Researcher: The target is an AAA ATPase from Gammaproteobacteria, possibly a single domain of it. The site spans helices and loops, mixing aromatic side chains with several glutamates. The binder is an antibody Fv.

Target sequence: MKKILIIGNSGSGKSWLSEQLSRKLQLQEVNLDSIVWEPGGYNRKRSPEAIEDEIASLRTQHSWVIEGVFGALAEQLIPSADTLLFLDLEWSVCESSLHARGSESSKQLDVEQAEKNFSELLQWASEYSERESKSSWQFHQLLFNDFHGKKIRFATRSQVNSFVAETTC

Starting design: VH: QVQLVQSGAEVKKPGSSVKVSCKASGYTFIFRDIHWVRQAPGQGLEWMGIIYPLDRETYYNQRFKGRVTITADESTSTAYMELSSLRSEDTAVYYCARGVGVGTRIEYWGQGTLVTVSS VL: DIVMTQTPLSLSVTPGQPASISCRSSQSLVNSGGKTSLHWYLQKPGQSPQLLIYKVSNRFSGVPDRFSGSGSGTDFTLKISRVEAEDVGVYYCMQGLQKPYTFGQGTKLEIK

A model of the two together, with the target as the first chain:
Amino acid sequence: MKKILIIGNSGSGKSWLSEQLSRKLQLQEVNLDSIVWEPGGYNRKRSPEAIEDEIASLRTQHSWVIEGVFGALAEQLIPSADTLLFLDLEWSVCESSLHARGSESSKQLDVEQAEKNFSELLQWASEYSERESKSSWQFHQLLFNDFHGKKIRFATRSQVNSFVAETTC
Amino acid sequence: QVQLVQSGAEVKKPGSSVKVSCKASGYTFIFRDIHWVRQAPGQGLEWMGIIYPLDRETYYNQRFKGRVTITADESTSTAYMELSSLRSEDTAVYYCARGVGVGTRIEYWGQGTLVTVSS
Amino acid sequence: DIVMTQTPLSLSVTPGQPASISCRSSQSLVNSGGKTSLHWYLQKPGQSPQLLIYKVSNRFSGVPDRFSGSGSGTDFTLKISRVEAEDVGVYYCMQGLQKPYTFGQGTKLEIK
């Protein structure tokens, strides 16, 4: 496993899994949110050209672990990936994780606005299995089904923890 | 309160393009889909396409055969619809409207923008 | 594309009387989650469309209870129990199951 792509809902533990694999396998870690957004939250997207340049750069690299909910960007990276990991956890697990983290945008917004943004994020994340966008369960399932390399679908945190424990350099 | 405020009416010549803006307020822009719907004089409603601003995913009604482009600017909470190679049949009121994320219903509509295509 | 057919296309009603509008789809509107993506809109004269009923029978916020929706599969009905002067306009059904999303032709409601 040298080029690992991790997909799943917000709150599914993609970042944690990415960090664990990056550490154990000596891989560069990349979050798809950081490709799409300028620093400072969900306020300003990078230009389409800048996003395309980052994706092209990643395709030329020897190794990485990349994670995110953006199925459209994940689709562009699929041809370069040797491993696809799908964190397909139940919403109740994802919801608990999101609540434990709370609002992360409060640094730039007043408290009332930060709470509204977090509430809308929670509602959006709860719709993962019913949405029709490429950042949905249906599209992530399509990417998983069509992937021809090494692939693993995780339904529980216990399965994820066991996978990480069994992963060796 | 959710509001969608569109750019003003336009008069265009055949073969030109038009770009209509739709400024959203009262919600977190990136988490809801924006639809574009048009209505020719005395006619019904015709769905043109959708954007999901979070991932910039778009879908277009094939009837427009690549003439429509929908974009979004998250920093200004504004969606845009551009229709190219205008014909007299494109004379219509153009609406932007916000969806709800699931069930694909449209809840809130802009005021509409009249585009008149005449020589 | 899913074709949505409304009947009647025009309706003239005495104030206080009921009105009924039929909408038929060319195929079932039930999605994989068992929900039916059929919605009703009203466009009053000179105004933008406004949502009345979503998912067959749910009234949108602020919609009077004299409006009700029913139906299943391919056959749907919007009812107004007692028509008022403010109900004048064009009523559209819409399917949200499959892109391109499509509307019925519209039913123009007028007061006698």

Modeller: All structures and binding effects here are computed predictions, not measurements. HC and LC mark the binder's heavy and light chains, each numbered sequentially.

Researcher: The first round is HC Thr28→Asn. The threonine hydrogen-bonds to target Asn117 and Glu120 and rests against the latter. What happens to binding?

Modeller: It probably deteriorates. The variant cannot be placed reliably, so its contacts offer no explanation.

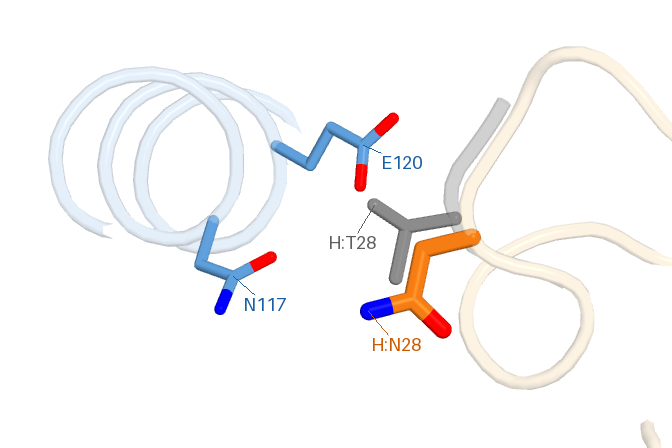
HC Thr28→Asn near target Asn117 and Glu120, with the old side chain gray, the new one orange and target residues blue. The close-ups each come from a single predicted structure, whose polar contacts are dashed; the text follows the consensus of the predictions, so the two can differ.

Researcher: HC Phe31 lies against target Glu120, Leu121 and Trp124. Does HC Phe31→Glu weaken or strengthen the association?

Modeller: It is predicted to weaken it greatly. The new geometry is uncertain, but a carboxylate plausibly suits neither the hydrophobic neighbours nor the charge of target Glu120.

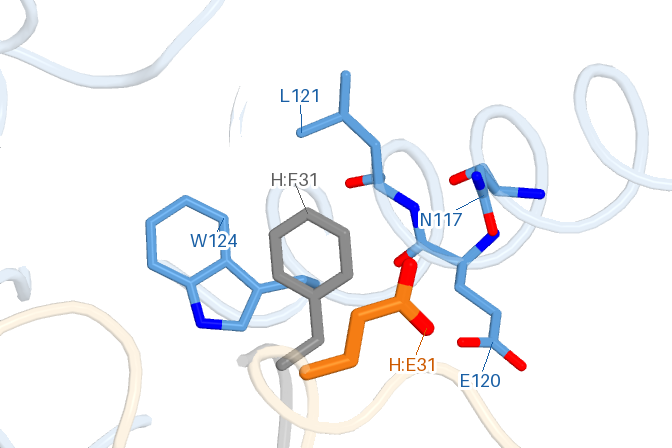
HC Phe31→Glu laid onto the earlier design's pose, with target Glu120, Leu121 and Trp124.

Researcher: Tell me whether HC Phe31→Met, replacing that same ring, gains or loses affinity.

Modeller: It loses predicted affinity. No dependable pose emerges, though a flexible chain may cover this patch less well than a broad ring.

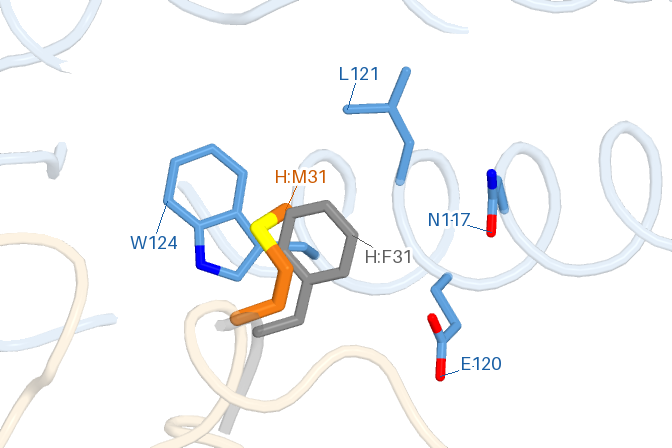
HC Phe31→Met with target Glu120, Leu121 and Trp124.

Researcher: HC Val100 only grazes target Glu127. How would HC Val100→Thr change the interaction?

Modeller: It is expected to strengthen it, and this becomes the running best. Threonine's contact is just as marginal, so contacts don't explain the gain. A similarly sized but polar residue may be more comfortable near the glutamate.

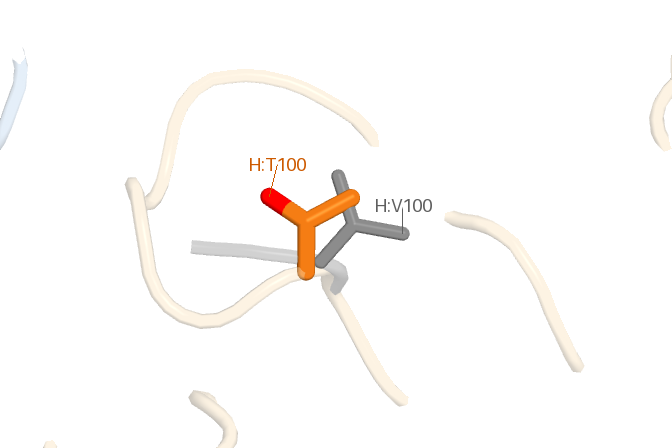
HC Val100→Thr, with no target residue close enough to be drawn.

Researcher: HC Val102 sits against target Glu127 and Glu130, and its backbone hydrogen-bonds to that of target Glu132. What happens with HC Val102→Ser?

Modeller: Binding probably improves a great deal, and the mutation is carried forward. Serine keeps those contacts. Elsewhere, HC Phe31 and Leu54 reach target Tyr42, and the leucine also meets target Trp37, while LC Lys99 loses its salt bridge to target Glu132. A small hydroxyl side chain may suit this acidic surface better than a greasy branch, letting other loops settle.

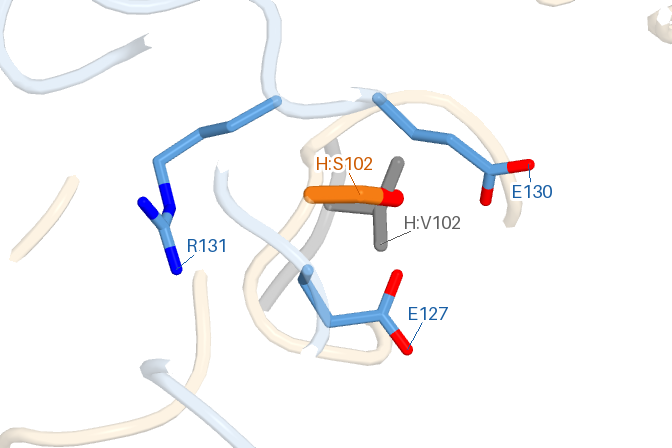
HC Val102→Ser with target Glu127, Glu130 and Arg131.

Researcher: HC Phe31 now touches target Tyr42, Glu120, Leu121 and Trp124. Does HC Phe31→Leu weaken or strengthen the association?

Modeller: It weakens the modelled association. Leucine retains target Glu120 and Trp124 but misses Tyr42 and Leu121. HC Thr28 and Asp55 gain hydrogen bonds, while HC Arg32 loses a salt bridge to target Glu120. Together with methionine, this suggests that hydrophobicity alone cannot replace the ring's shape and reach.

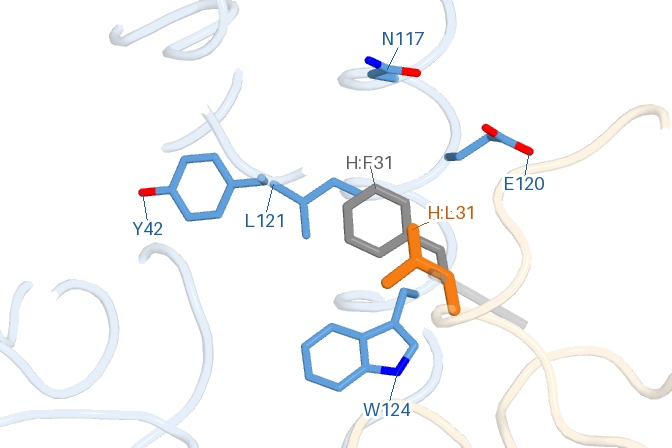
HC Phe31→Leu with target Tyr42, Glu120, Leu121 and Trp124.

Researcher: HC Ser102 lies against target Glu127 and Glu130. Does HC Ser102→Arg gain or lose affinity?

Modeller: Predicted affinity falls sharply. Arginine forms salt bridges with both glutamates and keeps the backbone bond, yet HC Phe31 and Leu54 lose target Tyr42, and HC Glu57 loses a hydrogen bond to the backbone of target Ser135. Its bulk may disturb the wider fit by more than the charge pairing repays.

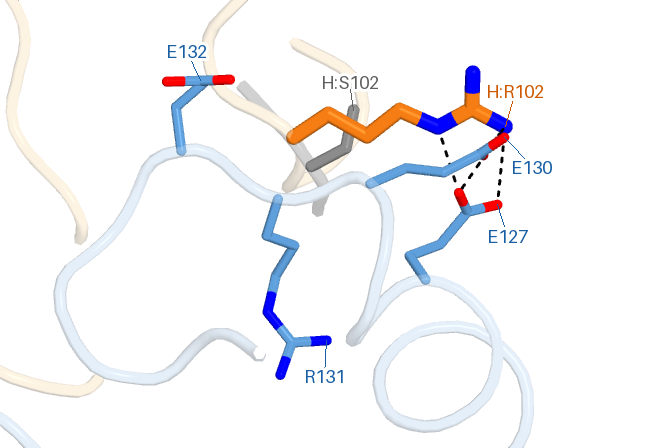
HC Ser102→Arg with target Glu127, Glu130 and Glu132.

Researcher: HC Gly101 hydrogen-bonds through its backbone to target Arg131. How would HC Gly101→Glu change the interaction?

Modeller: It would be expected to weaken it severely. Without a trustworthy structure, I can only infer that the loop needs glycine's compactness or flexibility, or tolerates no extra negative charge.

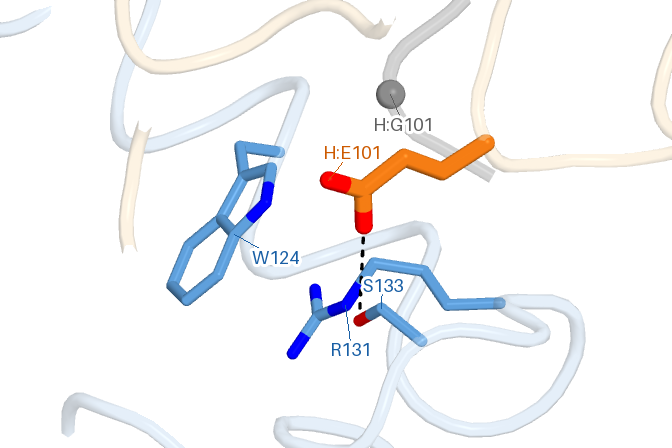
HC Gly101→Glu with target Trp124, Arg131 and Ser133.

Researcher: In the running best, HC Thr28 hydrogen-bonds to target Asn117 and leans on Glu120. What happens with HC Thr28→Pro?

Modeller: Binding probably deteriorates badly. Proline touches both residues but makes no hydrogen bond. HC Leu54 also loses target Tyr42, and HC Glu74 loses target Trp37. A rigid ring with no backbone NH may constrain this loop unfavorably.

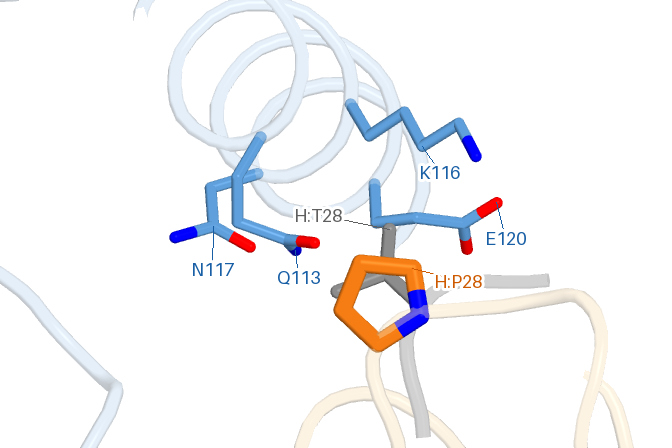
HC Thr28→Pro with target Gln113, Lys116, Asn117 and Glu120.

Researcher: HC Thr28→Gly removes the side chain that meets target Asn117 and Glu120. Does that weaken or strengthen the association?

Modeller: It is predicted to do neither, so the running best keeps threonine. Glycine only brushes target Glu120. Threonine's contacts therefore seem to add little here, which suggests that proline's penalty comes from its backbone.

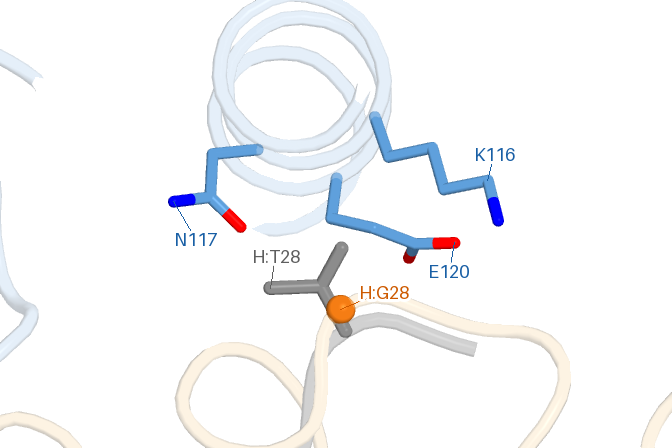
HC Thr28→Gly with target Lys116, Asn117 and Glu120.

Researcher: This round tries HC Thr28→Asn with HC Thr100 and Ser102 in place, again replacing the threonine beside target Asn117 and Glu120. Does it gain or lose affinity?

Modeller: It gains predicted affinity and becomes the running best. Asparagine hydrogen-bonds to the backbone of target Tyr42, while resting against target Glu120 and bonding to it through its own backbone. HC Phe31 adds target Trp37, although HC Ile30 and Leu54 lose target Tyr42. The same mutation fares worse in the starting design, so the intervening changes may position the loop where the amide is useful.

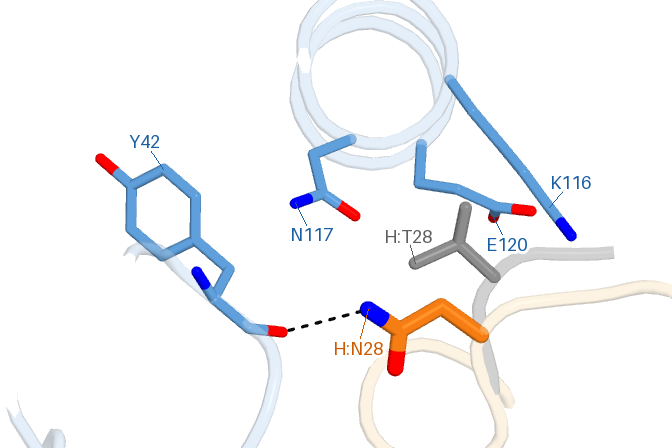
HC Thr28→Asn with target Tyr42, Asn117 and Glu120.

Researcher: How would HC Ser102→Asp change the interaction, where serine meets target Glu127, Glu130 and the Glu132 backbone?

Modeller: It would weaken it greatly, according to the prediction. The pose is unresolved, but repulsion from those glutamates is a reasonable inference.

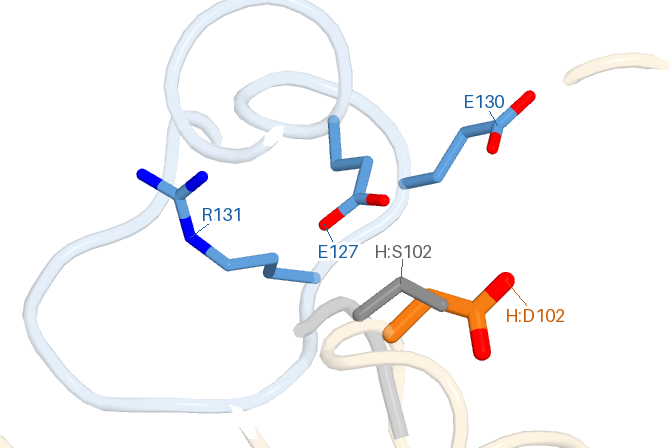
HC Ser102→Asp with target Glu127, Glu130 and Arg131.

Researcher: In the running best, LC Lys99 again has its salt bridge to target Glu132. What happens with LC Lys99→Arg?

Modeller: Binding probably improves, and the mutation is kept. A hydrogen bond to the backbone of target Glu132 replaces the salt bridge. Arginine's longer reach and broad donor group may suit that backbone, though the exchange alone doesn't establish the cause.

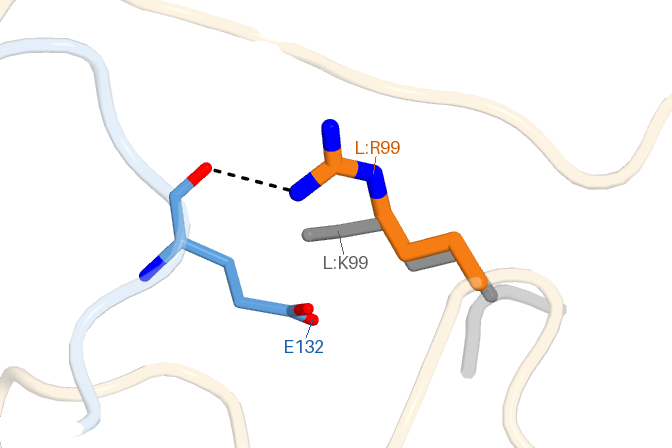
LC Lys99→Arg with target Glu132.

Researcher: HC Thr100 makes only glancing contact with target Gln123 and Glu127. Does HC Thr100→Tyr weaken or strengthen the association?

Modeller: It weakens the computed association greatly. Tyrosine presses against both and hydrogen-bonds to the glutamine. However, HC Arg32 loses its salt bridge to target Glu120, HC Asp55 its packing against target Ser133, and HC Ser102 its backbone bond to target Glu132. The large ring may win local contacts by displacing more valuable ones.

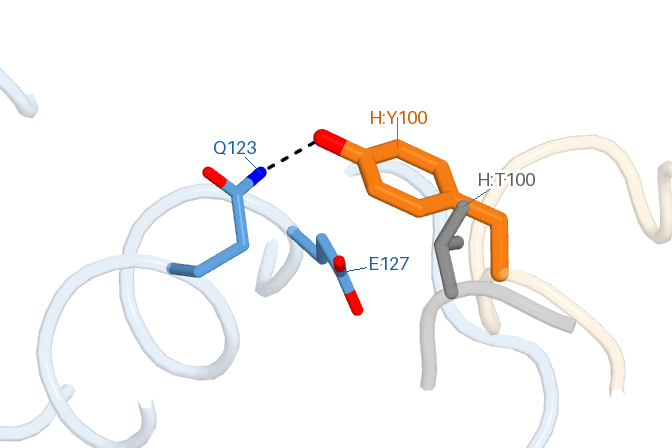
HC Thr100→Tyr with target Gln123 and Glu127.

Researcher: Which design ranks best overall?

Modeller: The one combining HC Thr28→Asn, HC Val100→Thr, HC Val102→Ser and LC Lys99→Arg. Its predicted binding is far better than the start's, and its interface is modelled with confidence.

Its sequence: VH: QVQLVQSGAEVKKPGSSVKVSCKASGYNFIFRDIHWVRQAPGQGLEWMGIIYPLDRETYYNQRFKGRVTITADESTSTAYMELSSLRSEDTAVYYCARGTGSGTRIEYWGQGTLVTVSS VL: DIVMTQTPLSLSVTPGQPASISCRSSQSLVNSGGKTSLHWYLQKPGQSPQLLIYKVSNRFSGVPDRFSGSGSGTDFTLKISRVEAEDVGVYYCMQGLQRPYTFGQGTKLEIK

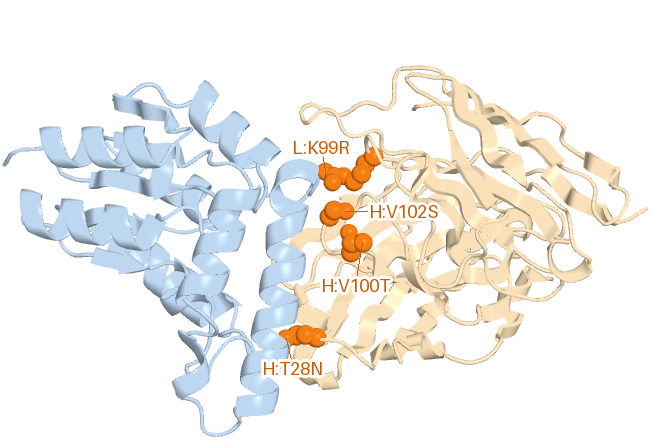
The whole final complex, with the target pale blue, the binder pale orange and side chains that differ from the start as orange spheres.

Researcher: What does this target want from a binder?

Modeller: The predictions favor phenylalanine at HC 31, spread across target Trp37, Tyr42, Leu121 and Trp124. Along the stretch from target Glu127 to Glu132, they favor small, uncharged residues, namely HC Thr100, Gly101 and Ser102, with LC Arg99 bonding to the target backbone. Asparagine is preferred at HC 28, but only in the design already carrying HC Thr100 and Ser102.

Other modelled contacts are untested by mutation. HC Leu54 sits among target Trp37, Phe70 and Trp124, and HC Asp55 hydrogen-bonds to target Ser133 and Ser135. HC Arg32, HC Glu74 and LC Lys55 form salt bridges with target Glu120, Lys45 and Glu130, respectively.

The predictions argue against proline at HC 28, aliphatic or acidic replacements at HC 31, tyrosine's bulk at HC 100, glutamate at HC 101, and arginine or aspartate at HC 102. They favor preserving the fit of the whole interface over adding a local salt bridge or hydrogen bond at its expense.